# Substitutions in a minibinder against a phosphoesterase

Target phosphoesterase: MLIGIISDTHDRLEAIAKAVSKLNELKVEMVIHCGDFISPFVVRELGKLNCKLIGVFGNNDGDKYTLTQKFSSVGFQLHDGPHTIEIDGLRVLILHGYRSPEMTVNIAYKLAETGKYDIVAYGHTHKYDKQKIGDTLVLNPGEVCGYLTHMSTMMILDTKRMEVKKITL

Starting minibinder: GRQKEFTKEEIEQLADEFLKDHKYASFGELYNYMAKKYRDANNGIIDDENYEKFYLATKPFYAVYRERVKAERAQ

Here is the predicted structure of the unmutated complex.
């Protein structure tokens, strides 16, 4: 199963459009968004996905009410993080992050150390990260917006091979 | 009813009123306050075009505010 993983879109509609186009071209079967959308009107571009999206709120997602309403109208689900889902038999934890980048990475890594998840996907730091801790993959797709790192990135996860590809947009 | 069309000045004044009491608020905290003000003024009804204009005026105001707070701290 091919899964797109994106985060930190920050209202950059041009970058979101590029991400959506690439995800549709690659025929991903689901998209995970690790938070910081930010405004409800990003649904105009995210809604063009050919698959479902499941996301968690980030620290800048202030209008959760309208975000939830707009995303639900296109069949997408938004949750308060941390949020656990099962995909292709894999236990996936999705979170955005908490406070500093250092604290966020530490929390994501400690959750992976529990051995309760096959995948821990997180955002917030805007920094691409791929680690294996025990049997758990810890994944941060970087930022779609590109504002902080000057690189717009995302991940494609192949659940059959447990392989992750970095896509630079 | 028609939707209230907030002027840029009204948006900036609402944001400033919140930030006076919440100097270190994140954009998310500010925008949660602002979104509630918009909904209250419009009986909970959202017109997408009008709401987008309201959001687009709030975001750059906060960016200028954040730089001012950073400069004050650096003194």
């Amino acid at each position: 199963m091919l899964i797109g993983i994106i985060s930190d879109t920050h209202d950059r509609l041009e970058a979101i459009a590029k991400a959506v186009s690439k995800l549709n071209e690659l025929k991903v079967e689901m998209v995970i968004h690790c938070g910081d959308f930010i405004s409800p009107f990003v649904v105009r571009e995210l809604g063009k996905l050919n698959c479902k999206l499941i996301g968690v709120f980030g620290n800048n997602d202030g209008d959760k009410y309208t975000l939830t309403q707009k995303f639900s109208s296109v069949g997408f689900q938004l949750h308060d993080g941390p949020h656990t889902i099962e995909i292709d038999g894999l236990r996936v934890l999705i979170l955005h992050g908490y406070r500093s980048p250092e604290m966020t990475v530490n929390i994501a890594y400690k959750l992976a150390e529990t051995g309760k998840y096959d995948i821990v996907a997180y955002g917030h730091t805007h920094k691409y990260d791929k680690q294996k801790i025990g049997d758990t993959l810890v994944l941060n797709p970087g930022e779609v917006c590109g504002y902080l790192t000057h690189m717009s990135t995302m991940m494609i996860l192949d659940t059959k091979r447990m392989e992750v590809k970095k896509i630079t947009l | 009813g028609r939707q209230k069309e907030f002027t840029k000045e009204e948006i900036e004044q609402l944001a400033d009123e919140f930030l006076k009491d919440h100097k270190y608020a994140s954009f998310g905290e500010l925008y949660n306050y602002m979104a509630k003000k918009y909904r209250d003024a419009n009986n909970g009804i959202i017109d997408d075009e009008n709401y987008e204009k309201f959001y687009l005026a709030t975001k750059p105001f906060y960016a200028v505010y954040r730089e001012r707070v950073k400069a004050e701290r650096a003194q």

All structures here are computed rather than measured, so every effect on binding is a prediction.

## Y55R

Y55R, in the binder's third helix, is predicted to destabilize the complex. It trades an aromatic ring for a flexible, positive side chain, but neither version has a reliable binding pose, so contacts cannot explain the result. The starting design remains the template.

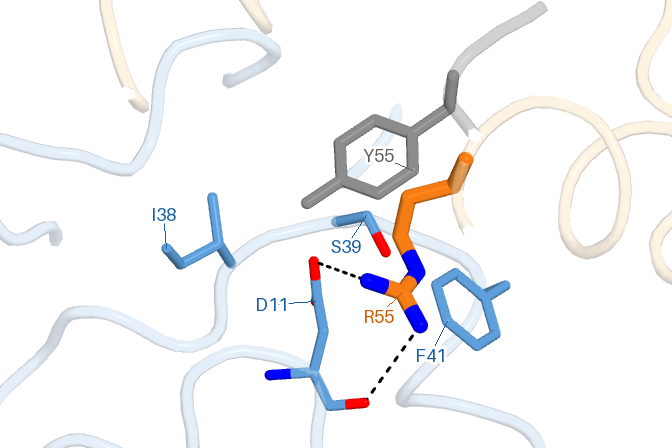
Y55R near target D11, I38, S39 and F41, with the old side chain in gray, the new one in orange and target residues in blue. In every panel, a dashed line is a polar contact in that particular model; the discussion ignores those that don't recur across predictions.

## I46Y and Y55K

Combining I46Y, in a binder loop, with Y55K also gives a predicted destabilization. The placement on the target is still uncertain, and the two effects cannot be separated. Neither substitution is kept.

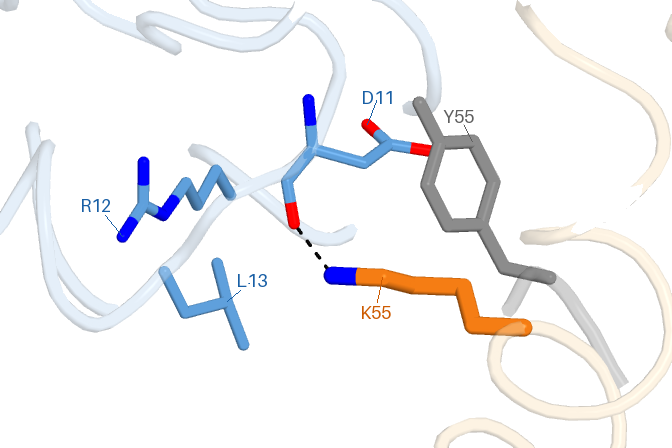
Y55K near target D11, R12 and L13, with the old binder overlaid on the new pose.

## I46V and P60A

Together, I46V and P60A are predicted to stabilize the complex greatly, and the binder now settles into a defined pose. In the loop, V46 only grazes target T66, while A60 in helix 3 makes no lasting contact with the target.

Proline lacks a backbone amide hydrogen and tends to disrupt helices, so alanine may help helix 3 present its binding face. That is an inference, since neither substitution is tested alone. This double mutant becomes the template.

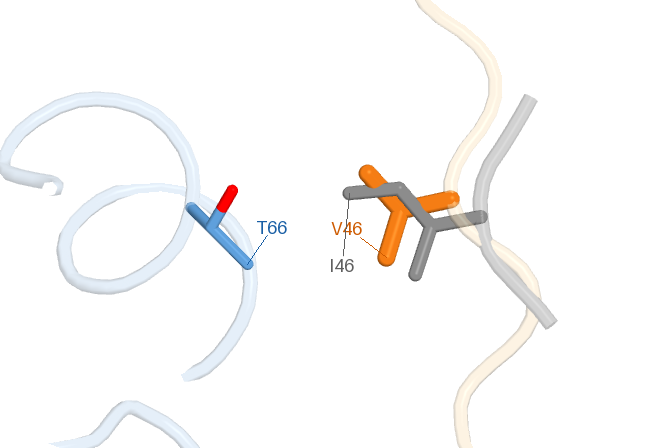
I46V beside target T66.

## Y31V

The complex is predicted to be less stable with Y31V, in binder helix 2. The template's tyrosine lies against target loop residues I38, G62 and D63, whereas valine keeps G62 and D63 but no longer reaches I38. Binder Y55 also loses its hydrogen bond and packing with target D11, suggesting that the large ring helps seat the neighboring helix. Y31 stays.

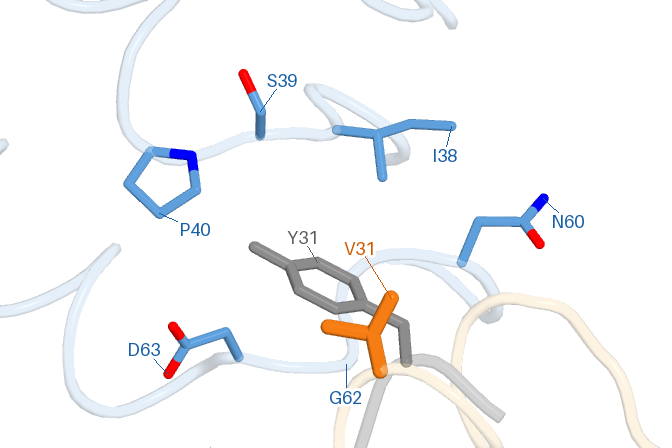
Y31V with target I38, G62, D63 and nearby residues.

## Y31H and E52A

A large predicted destabilization follows from Y31H plus E52A. Histidine, though aromatic, also retains G62 and D63 while missing target I38. In helix 3, alanine still packs against target F41 but cannot form the salt bridge that E52 makes with target R44. Binder Y51 loses its F41 contact as well. Either substitution could account for much of the cost, and both are dropped.

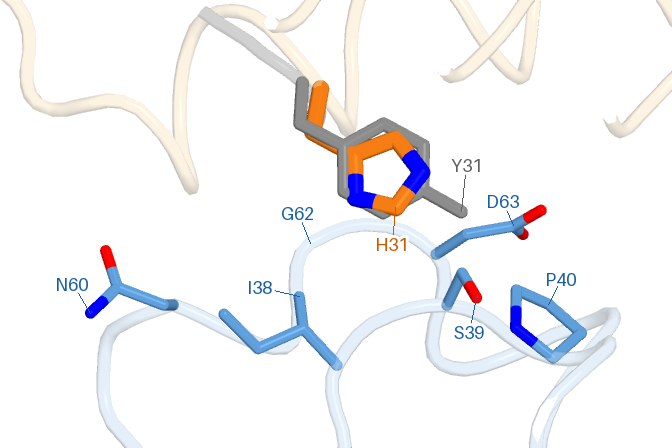
Y31H with target I38, G62, D63 and nearby residues.

## D48F

D48F, in binder helix 3, is predicted to destabilize the complex strongly. Aspartate forms a salt bridge with target K70, and phenylalanine replaces this with packing against target F41, V43 and K70. The mutant touches more of the target, yet the charge pair appears to be worth more than the added hydrophobic contact. The template keeps D48.

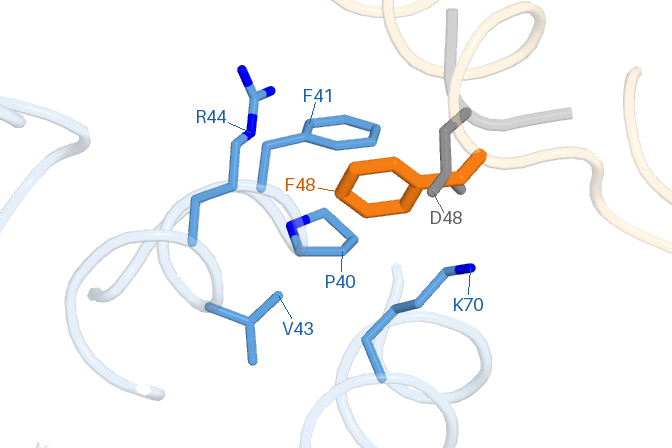
D48F among target P40, F41, V43, R44 and K70.

## R39M

With R39M in helix 2, the predicted stability of the complex falls sharply. Arginine forms a salt bridge with target D63 and rests against target Y65. Methionine is long but uncharged, and merely brushes target D63 and T66. Losing both the charge pair and the aromatic neighbor is the likely cost, so R39 is retained.

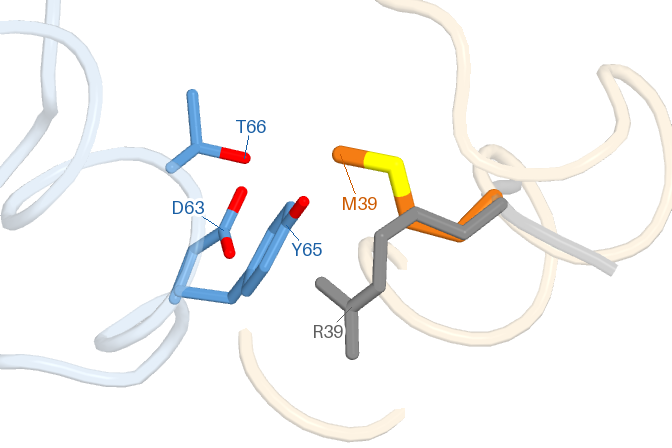
R39M near target D63, Y65 and T66.

## Y31S

Y31S is predicted to leave the complex far less stable. Serine loses target I38 and hardly reaches G62 and D63, and binder Y55 again gives up its hydrogen bond and packing with target D11. The penalty exceeds that of valine, consistent with a site that needs bulk and gains little from a hydroxyl alone. The template is unchanged.

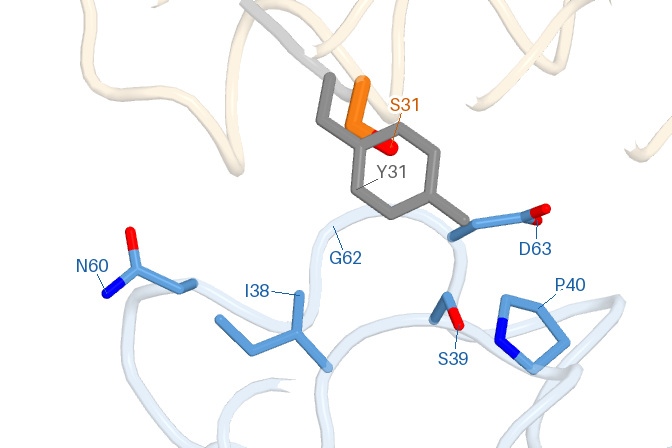
Y31S with target I38, G62, D63 and nearby residues.

## G28P

Introducing G28P into binder helix 2 heavily destabilizes the modeled complex. Glycine sits in light contact with target N59, N60 and G62, while proline packs against N60 alone.

Other contacts rearrange. Binder V46 gains packing and a backbone hydrogen bond with target K70, but binder N32 leaves target G62, Y51 leaves F41, and K59 loses its salt bridge to D11. The proline ring may shift the binder where it passes close to the target loop, or strain the helix. G28 stays.

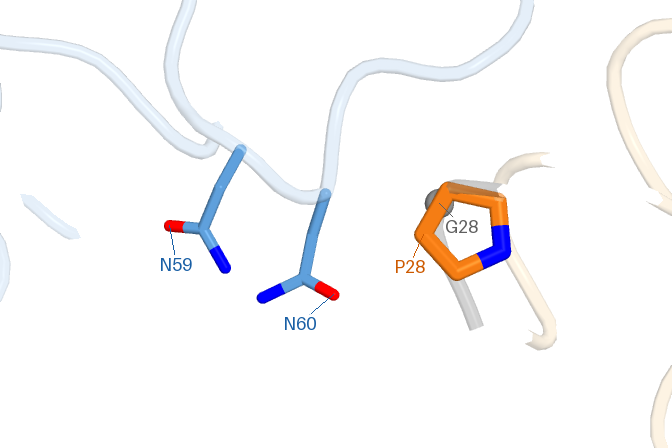
G28P beside target N59 and N60.

## G28L and Y31L

The pair G28L and Y31L is predicted to destabilize the complex severely, leaving no dependable pose. Leucine might crowd the target loop at binder position 28 and fail to replace the tyrosine's flat surface at 31. These possibilities cannot be told apart here, and neither substitution is carried forward.

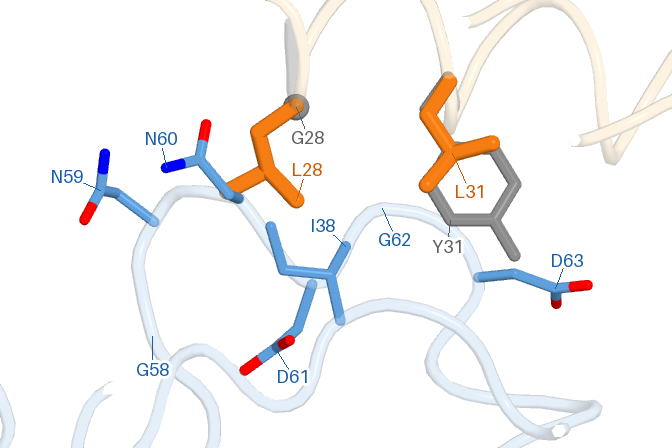
G28L and Y31L overlaid on the earlier design's pose, near target I38, N59, N60, G62 and D63.

## Y51W and K59I

Making Y51W and K59I together in helix 3 brings a major predicted destabilization, and the pose becomes uncertain. In the template, Y51 packs against target F41 and T66 and hydrogen-bonds to D63, while K59 pairs with target D11. Tryptophan is bulkier and lacks the hydroxyl, and isoleucine cannot form a salt bridge. Either could be responsible, and the pair is discarded.

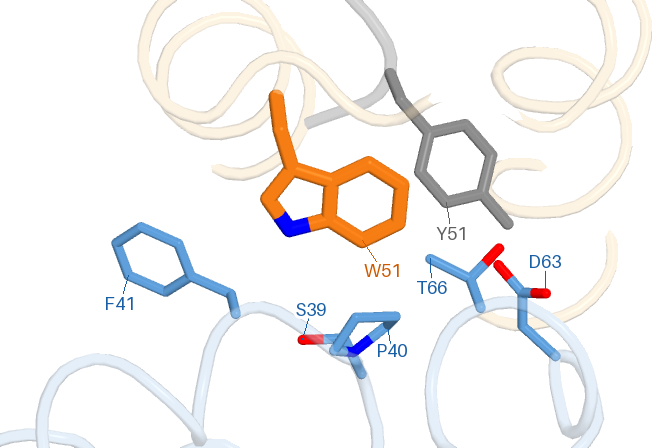
Y51W near target S39, P40, F41, D63 and T66.

## Y51F

Y51F alone is predicted to destabilize the complex substantially, although it removes only a hydroxyl. The ring still packs, now against target P40, F41 and K70, but the hydrogen bond to D63 and the contact with T66 are gone. The hydroxyl probably anchors the ring toward D63, so the tyrosine is kept.

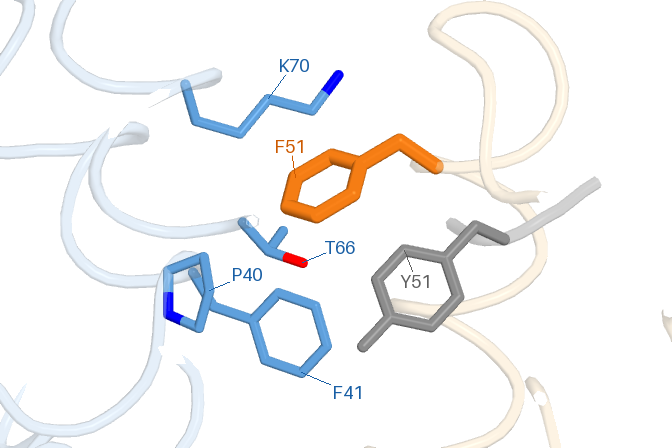
Y51F near target P40, F41, T66 and K70, with the old binder overlaid on the new pose.

## Y51R

For Y51R, the prediction is a much less stable complex with no well-defined pose. Arginine could in principle pair with target D63, but it is longer and more flexible than tyrosine. The site seems to need a rigid ring and a well-placed hydrogen-bond donor together. Y51 remains.

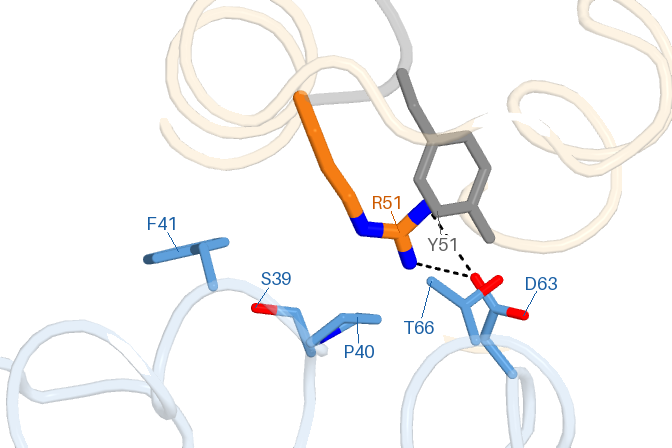
Y51R near target S39, P40, F41, D63 and T66.

## F27T and E52L

F27T in helix 2, combined with E52L, is predicted to destabilize the complex greatly, and the binder can no longer be placed reliably. F27 only skims target I38 and N60 in the template, though its ring may also support the binder's fold. Leucine at 52 gives up the charge that pairs with target R44. Both mutants lacking E52 fare poorly, but each carries another substitution, so its role is not isolated. The template stands.

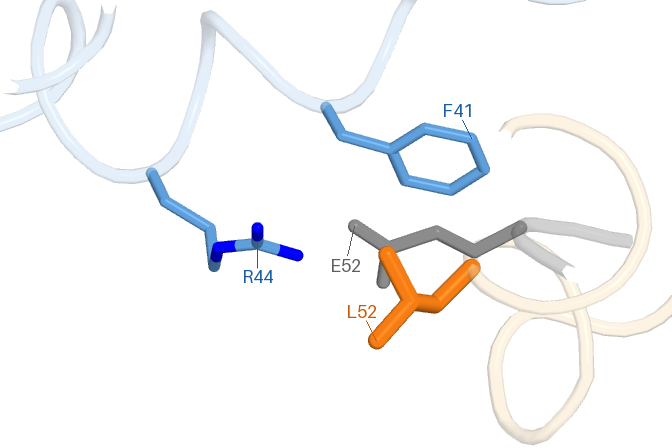
E52L overlaid on the earlier design's pose, beside target F41 and R44.

## E67A

E67A, farther along binder helix 3, is predicted to stabilize the complex. Neither glutamate nor alanine makes sustained contact with the target, and binder Y51 actually loses its packing on target F41, so the contacts do not explain the gain. Alanine's preference for helices is one possible reason. This mutant becomes the template, with I46V and P60A still in place.

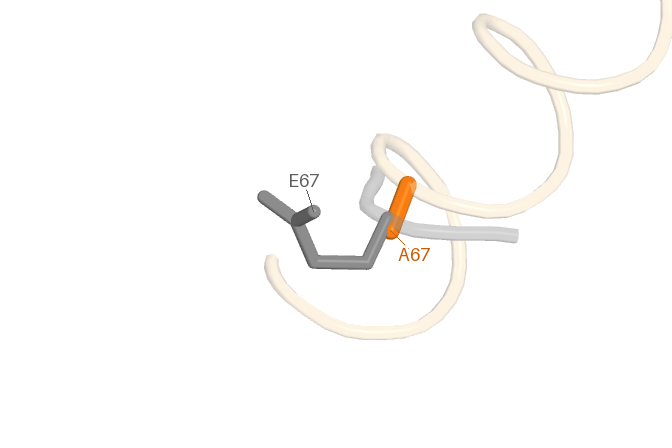
E67A, with no target residue close enough to be drawn.

## Y51F on the E67A template

On this background, Y51F is predicted to destabilize the complex strongly. The template's Y51 packs against target P40 and hydrogen-bonds to D63, whereas the phenylalanine mutant has no reliable pose. Seeing a large penalty on both backgrounds strengthens the case for the hydroxyl, and Y51 stays.

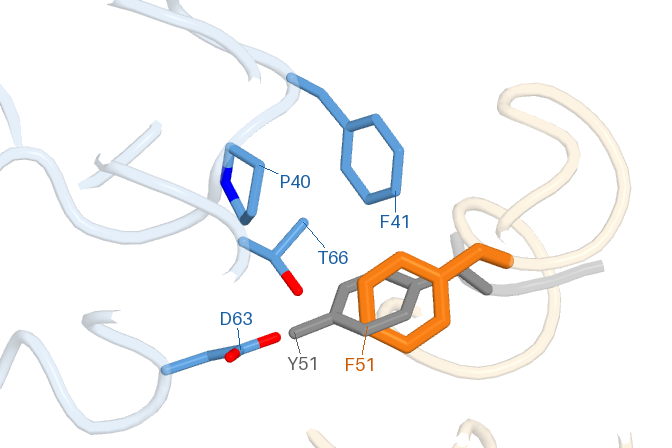
Y51F near target P40, F41, D63 and T66.

## R39K

R39K causes a large predicted destabilization of the complex, despite preserving the charge. Lysine keeps the salt bridge to target D63 and adds a hydrogen bond to T66, but loses the packing against Y65. Elsewhere, binder Y51 regains target F41 while V46 loses T66.

Both methionine and lysine miss Y65, which suggests that arginine's flat guanidinium group matters for its shape and reach as well as its charge. R39 is retained.

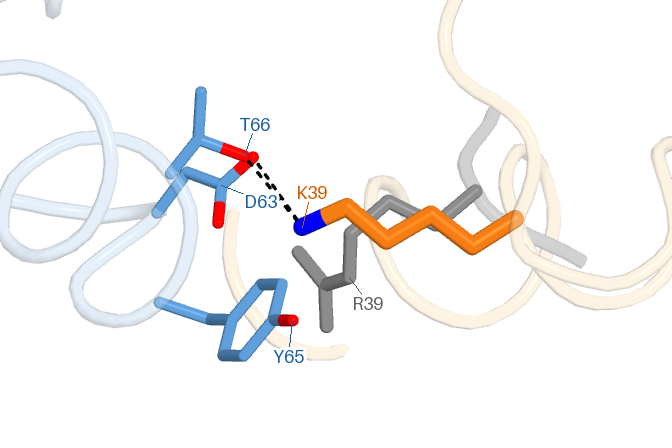
R39K near target D63, Y65 and T66.

## The resulting design

The best design overall carries I46V, P60A and E67A. Its predicted complex is far more stable than that of the starting design, and its interface is modeled with confidence.

Final minibinder: GRQKEFTKEEIEQLADEFLKDHKYASFGELYNYMAKKYRDANNGIVDDENYEKFYLATKAFYAVYRARVKAERAQ

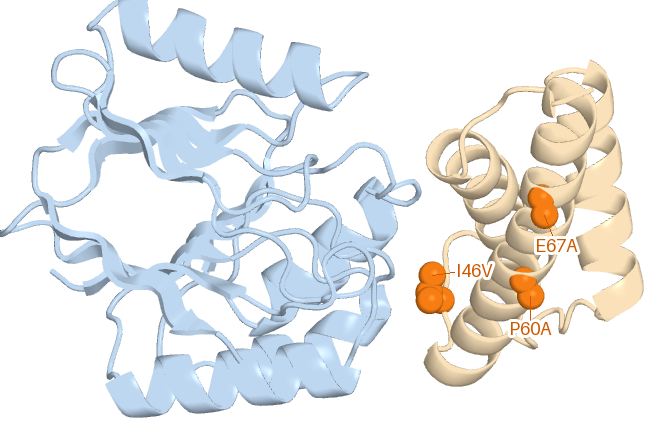
The whole final complex, with the target in pale blue, the binder in pale orange and the side chains that differ from the start as orange spheres.

## What this target wants from a binder

The predictions favor a binder that surrounds target D63. Binder R39 pairs with it while packing on target Y65, and Y51 hydrogen-bonds to it while packing on P40. Y31 covers target I38, G62 and D63, with binder N32 and A35 adding contact to G62 and D63, respectively. Arginine at 39 and tyrosine at 31 and 51 are preferred over every alternative tried.

Around this center, the models favor complementary charges: binder D48 opposite target K70, E52 opposite R44, and K59 opposite D11. Of these, only D48 is tested alone. Binder Y55 hydrogen-bonds to target D11 and packs against D11, S39 and F41, while loop residue V46 rests on T66. Away from the interface, the favored design has alanine at positions 60 and 67, possibly to support helix 3.

The predictions argue against shrinking Y31, removing the Y51 hydroxyl, trading salt bridges for hydrophobic contact, and replacing G28 with proline or perhaps other larger residues. Even conservative swaps such as Y51F and R39K are expected to be costly on this surface.